Mutating an antibody Fv against chicken prolyl 3-hydroxylase 1

Target, from prolyl 3-hydroxylase 1 (P3H1) of Gallus gallus: SHLVCRTAIDEKQEGRSDNSHEVHVDNCILNAEALVCVKEPPAYTFRDYSAILYLNGDFEGGAFYFTELDAKTQTAEVQPQCGRAVGFSSGSENPHGVKAVTKGQRCAIALWFTL

Starting antibody: VH: QVQLQQSGPRLVRPSQTLSLTCAISGDSVSSNRAAWSWIRQSPSRGLEWLGRTYYRSKWYNDYAVSVKSRITVNPDTSRNQFTLQLNSVTPEDTALYYCAREYPEYWAFDIWGQGTLVTVSS VL: QSALTQPASVSGSPGQSITISCTGTSSDVGGYKYVSWYQQHPDKAPKVLLYEVSYEPSGVSSRFSGSKSGNTASLTISGLQAEDQADYHCSSYTSSKTYVFGGGTKLTVL

Numbering runs sequentially along each chain. Antibody residues are marked heavy or light.

The site centred on a target loop containing P41, P42, A43 and Y44. Heavy R52, Y54, R56 and Y60 gathered around its prolines, while heavy P104, E105 and W107 covered the loop from CDR-H3. Light Y32 and Y93 rested on target I29, and salt bridges reached target R16, E22, E40 and R47.

All structures and binding effects here were computed, and would need experiments to confirm them. Each round mutated the reference, meaning the best design up to that point.

Round 1. For binding to the target, heavy R56W/E105Y was predicted to be very harmful. Heavy R56 had lain against target P41 and P42, hydrogen bonding to the latter's backbone, and heavy E105 had held target Y44 and paired with target R47. The variant could not be placed reliably, so its contacts were unknown. Trading these polar anchors for bulky rings plausibly disrupted the fit, though either mutation could have been responsible. The starting design remained the reference.

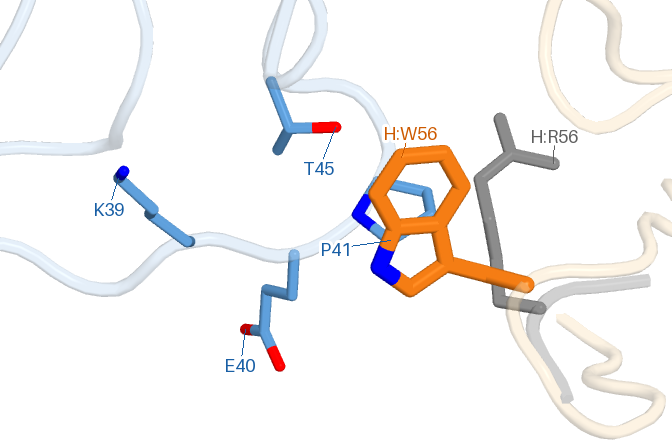
Heavy R56W near target K39, E40, P41 and T45, with the old binder overlaid on the new pose, the old side chain gray, the new one orange and target residues blue. Here and below, any dashes link polar atoms that lie close in one sampled model; the text follows the consensus of the predictions, so the two can differ.

Round 2. The predicted affinity of light E56W/K97V trailed that of the reference, and the pair was dropped. Light W56 lay against target K12, Q13 and R16 but gave up the salt bridge to R16. Light V97 only grazed target E40, the lysine's former charge partner. Hydrophobic surface apparently made a poor substitute for charge pairing at one or both sites.

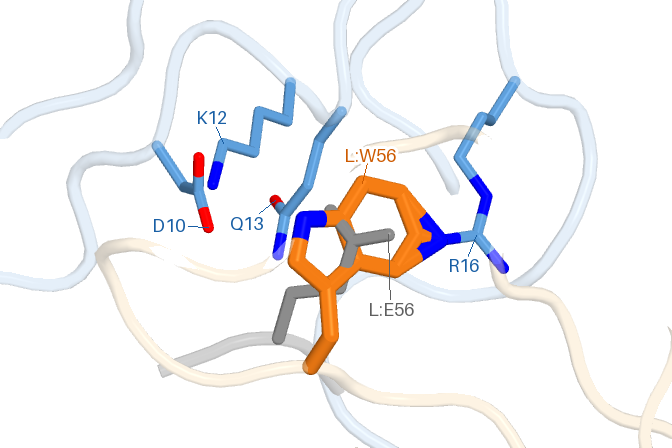
Light E56W beside target D10, K12, Q13 and R16.

Round 3. Heavy Y103W with light K33D gave a binder expected to be on par with the reference, which stayed unchanged. Either ring at heavy 103 merely brushed target Y44. Light D33 replaced a salt bridge to target E22 with a close approach of like charges. That would normally carry a cost, so the bridge may have mattered little, or other changes, including new contacts with target V4 and R6, compensated.

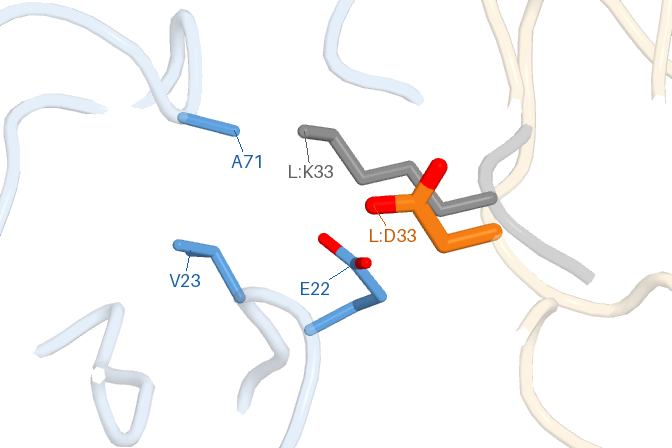
Light K33D with target E22, V23 and A71.

Round 4. The light K33N/Y34R variant's computed affinity sank slightly below the reference, and it was set aside. Light N33 stayed against target E22, exchanging the salt bridge for a hydrogen bond to the target V23 backbone. Light Y34 had skimmed target H24, I29 and L30, and the arginine was similarly peripheral. Heavy-chain packing on target P42 and F46 also diminished, leaving no single clear cause.

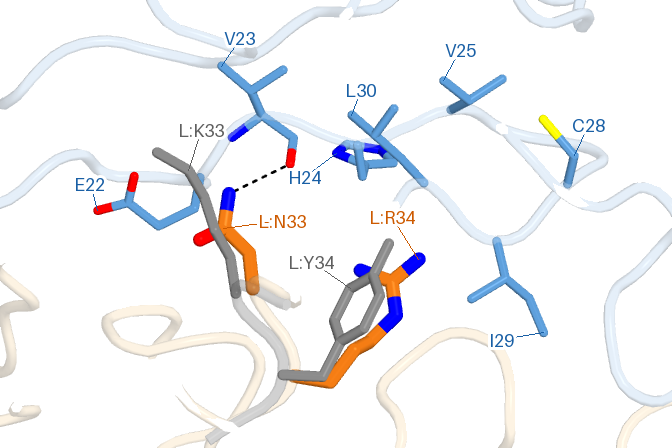
Light K33N/Y34R among target E22, V23, H24, V25, I29 and L30.

Round 5. Heavy P104L with light K33N was modelled as slightly favorable for binding and became the reference. Leucine covered target P42 and Y44 as proline had, keeping a nonpolar group against their rings. Light N33 again bonded to the target V23 backbone, an interaction well suited to an amide, and heavy R56 gained a bond to the target A43 backbone. Neither mutation could be credited alone.

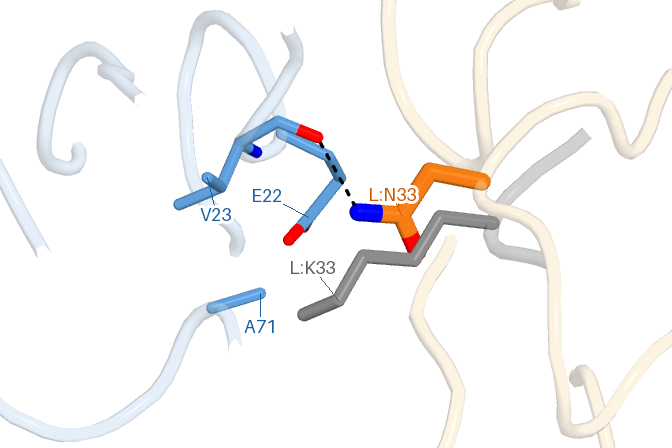
Light K33N beside target E22, V23 and A71.

Round 6. Heavy Y103W/L104P with light E52Y was predicted to harm binding severely and was discarded. The antibody adopted a different pose. Light E52 had sat at the fringe of target H21 and E22, whereas the tyrosine met target A34 and V36. Heavy P104 touched target I29 and P42, without the leucine's contact to target Y44, and heavy 103 still had no stable partner. The new light-chain ring may have encouraged the shift, but it was not tested separately.

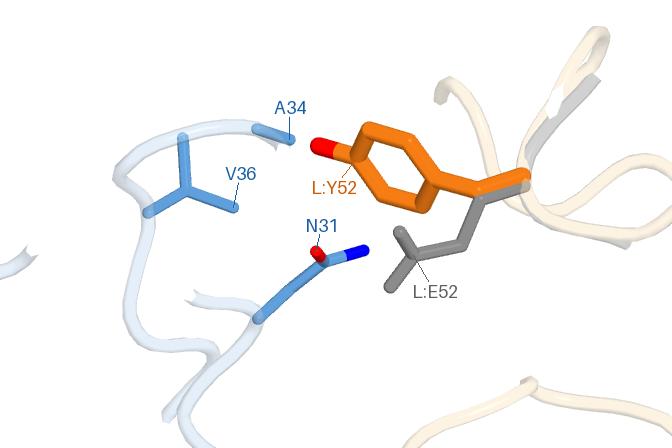
Light E52Y near target N31, A34 and V36, with the old binder overlaid on the new pose.

Round 7. The affinity computed for heavy N32H/L104P roughly equalled that of the reference, so neither mutation was kept. Histidine settled against target F46, which asparagine had hardly reached, and proline covered target P42 and Y44 just as leucine did. An added ring contact thus brought no evident net gain.

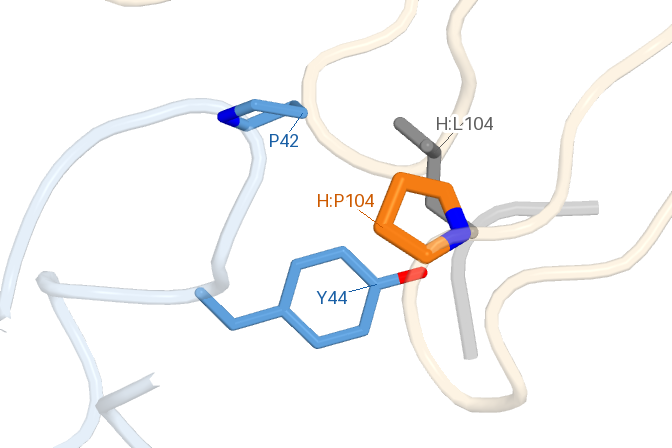
Heavy L104P against target P42 and Y44.

Round 8. Heavy R56Y with light G31W gave a binder expected to be far looser than the reference, and it was rejected. Heavy R56 had donated hydrogen bonds to the backbone of target P42 and A43, while light G31 had bonded backbone to backbone with target A32. No trustworthy pose emerged. As in round 1, an aromatic residue had replaced heavy R56, suggesting that the arginine mattered, although tryptophan in place of glycine could also have interfered.

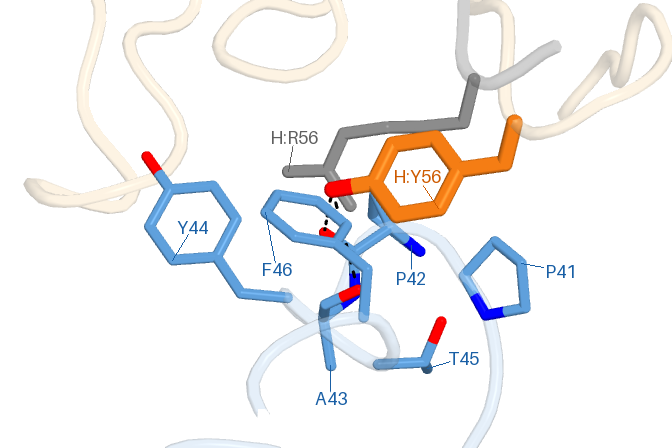
Heavy R56Y beside the target stretch from P41 to F46.

Round 9. The heavy R33W/Y103W/L104P variant's predicted affinity rose above the reference, and all three mutations were carried forward. Heavy R33 had by now only a marginal contact with target Y44. Tryptophan there made a backbone hydrogen bond to it and lay against both it and target F46. Heavy W103 remained peripheral, and heavy P104 kept the leucine's partners. A broad ring meeting an aromatic patch was a plausible explanation, though unproven.

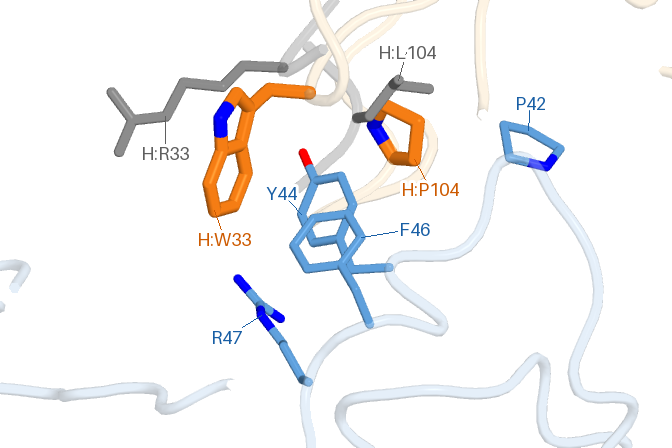
Heavy R33W/L104P with target P42, Y44, F46 and R47.

Round 10. Heavy P104I with light S54W was modelled as neutral for binding and was not adopted. Isoleucine became another nonpolar residue to fit against target P42 and Y44. Light 54 traded hydrogen bonds with target R6 and N19 for packing against target H2, while heavy W33 lost target F46. The gains and losses appeared to cancel.

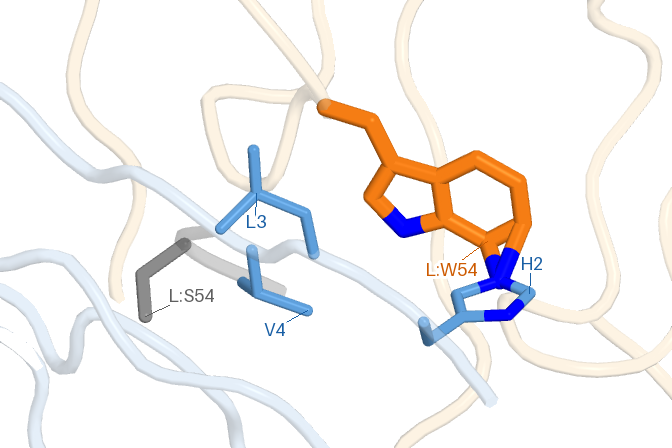
Light S54W near target H2, L3 and V4, with the old binder overlaid on the new pose.

Round 11. For binding to the target, heavy W33D/A34Y was predicted to be slightly beneficial, making it the reference. Heavy D33 kept the backbone hydrogen bond to target Y44 but lost the aromatic packing. Heavy 34 had no lasting target contact before or after, and light S62 gained a backbone bond to target Q13. These contacts did not readily explain the improvement, which cautioned against treating a ring at heavy 33 as essential.

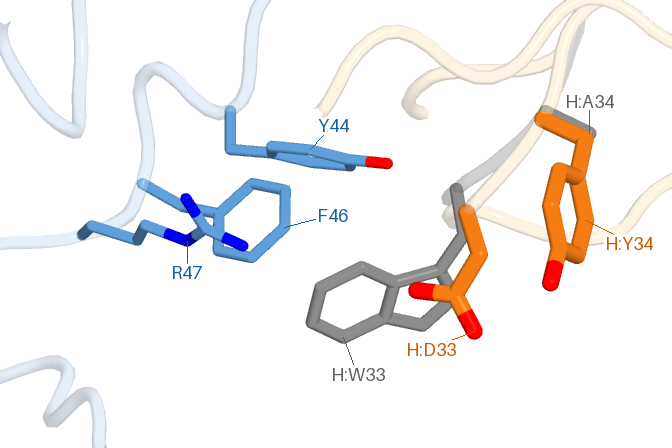
Heavy W33D/A34Y near target Y44, F46 and R47.

Round 12. The computed affinity of heavy D33N about matched that of the reference, so aspartate stayed. Both residues made the same backbone hydrogen bond to target Y44. Because this lone mutation removed a charge while preserving size, it suggested that negative charge was unimportant here.

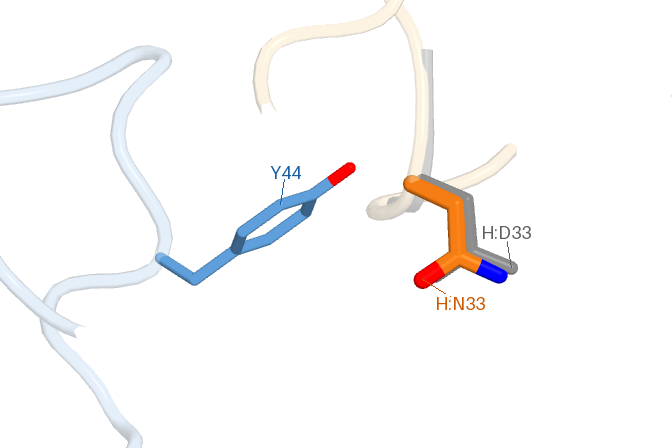
Heavy D33N beside target Y44.

Round 13. Heavy V29I/D33E with light V29I was expected to bind about as tightly as the reference and was left behind. Position 29 made no sustained target contact in either chain, as valine or isoleucine. The longer heavy E33 kept the backbone bond, leaned on target Y44 and hydrogen bonded to target H2. Such polar bonds often gain little because they replace bonds to water, which may have applied here.

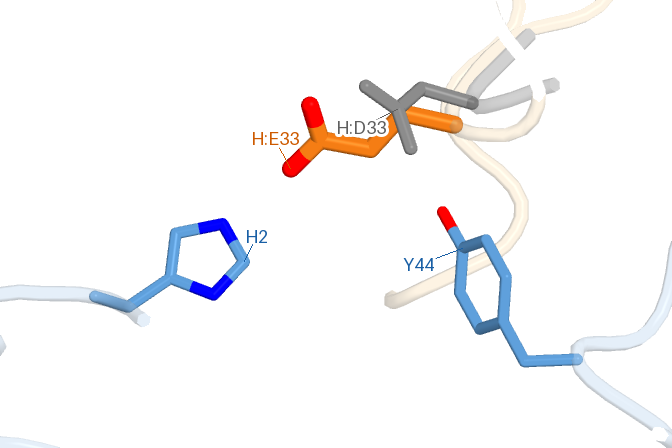
Heavy D33E with target H2 and Y44.

Round 14. With heavy D33Y and light V53T, predicted affinity edged above the reference, and both were kept. Heavy Y33 retained the backbone bond and restored packing against target Y44 and F46. Light 53 moved from target E22 to S20, and heavy Y106 regained a hydrogen bond to target H2. The ring contacts echoed round 9, although the paired mutation again prevented firm attribution.

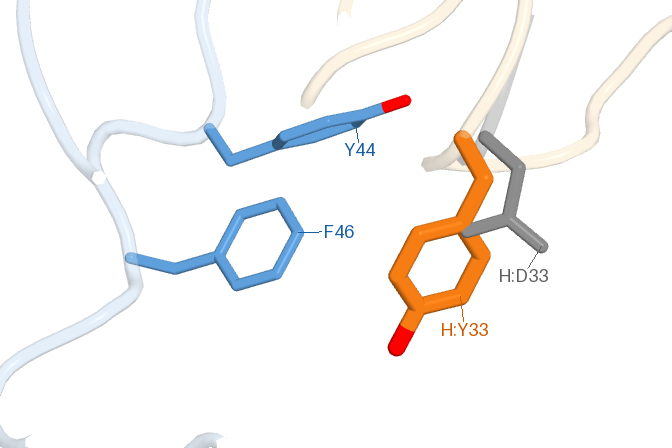
Heavy D33Y beside target Y44 and F46.

Round 15. Light G31L was computed to be neutral for binding, and glycine stayed. Leucine lost the backbone bond to target A32 and scarcely reached target N31. Neighboring light-chain contacts also lapsed, while light E52 and S54 gained hydrogen bonds to target H21 and E22, respectively. The glycine's bond therefore seemed replaceable, perhaps through compensation by CDR-L2.

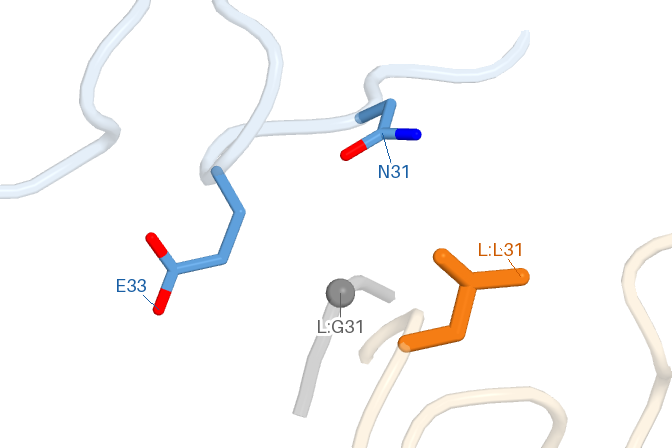
Light G31L near target N31 and E33.

Round 16. Heavy Y106H with light N33R was predicted to be very harmful to binding and was dropped. Heavy Y106 had bonded to target H2 and rested on target H21, whereas the shorter histidine only grazed the latter. Light R33 formed a salt bridge with target E22 but lost the bond to the target V23 backbone. Heavy R56 also came away from the target prolines. Whichever mutation caused the damage, the restored charge pair did not offset it.

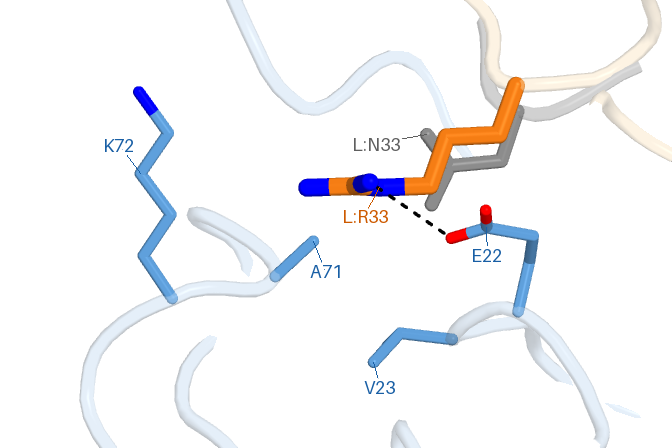
Light N33R with target E22, V23, A71 and K72.

Round 17. The modelled affinity of light V29I/T53V was about level with that of the reference, which was retained. Light 29 still lacked a stable target contact, and light 53 returned from target S20 to E22. Reverting the threonine at no apparent cost hinted that heavy Y33 had mattered more in round 14, provided light V29I was silent.

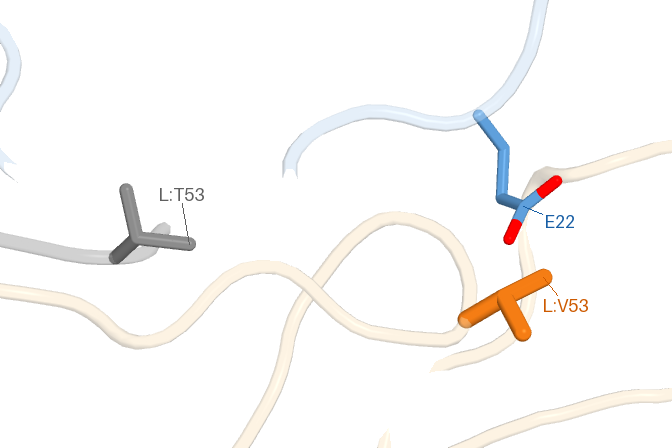
Light T53V near target E22, with the old binder overlaid on the new pose.

The best design overall came from round 14 and carried heavy R33Y/A34Y/Y103W and light K33N/V53T. Its interface was modelled with confidence, and its predicted binding was far better than that of the starting antibody.

Final antibody: VH: QVQLQQSGPRLVRPSQTLSLTCAISGDSVSSNYYAWSWIRQSPSRGLEWLGRTYYRSKWYNDYAVSVKSRITVNPDTSRNQFTLQLNSVTPEDTALYYCAREWPEYWAFDIWGQGTLVTVSS VL: QSALTQPASVSGSPGQSITISCTGTSSDVGGYNYVSWYQQHPDKAPKVLLYETSYEPSGVSSRFSGSKSGNTASLTISGLQAEDQADYHCSSYTSSKTYVFGGGTKLTVL

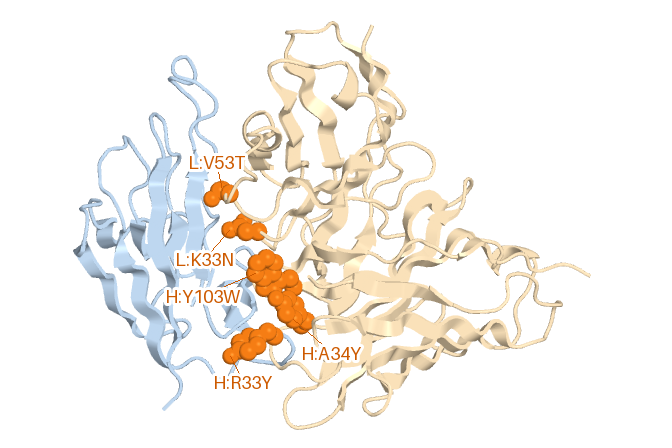
The final complex, with the target pale blue, the antibody pale orange and side chains that differ from the start as orange spheres.

The predictions favored a binder that held the target loop from P41 to F46. That meant arginine at heavy 56 for backbone hydrogen bonding, glutamate at heavy 105 facing target R47, and proline, leucine or isoleucine at heavy 104. Heavy 33 accepted varied side chains while bonding to target Y44 through the backbone, with a tentative preference for tyrosine spanning target Y44 and F46. Aromatic heavy Y54, Y60 and W107 and light Y32 and Y93 covered the target prolines and I29, although they were never mutated.

Around that core, the favored design had asparagine at light 33 for the target V23 backbone, tyrosine at heavy 106 for target H2 and H21, and lysine at light 97 for target E40. Heavy W103 ended up against target H2, but its contribution, like that of heavy Y34, was unresolved.

The predictions argued most consistently against aromatic replacements for heavy R56. They also disfavored variants containing heavy E105Y or Y106H, or light N33R, E52Y or E56W/K97V, and mildly light Y34R. All of these were tested in combinations, so each remained a warning rather than an isolated effect.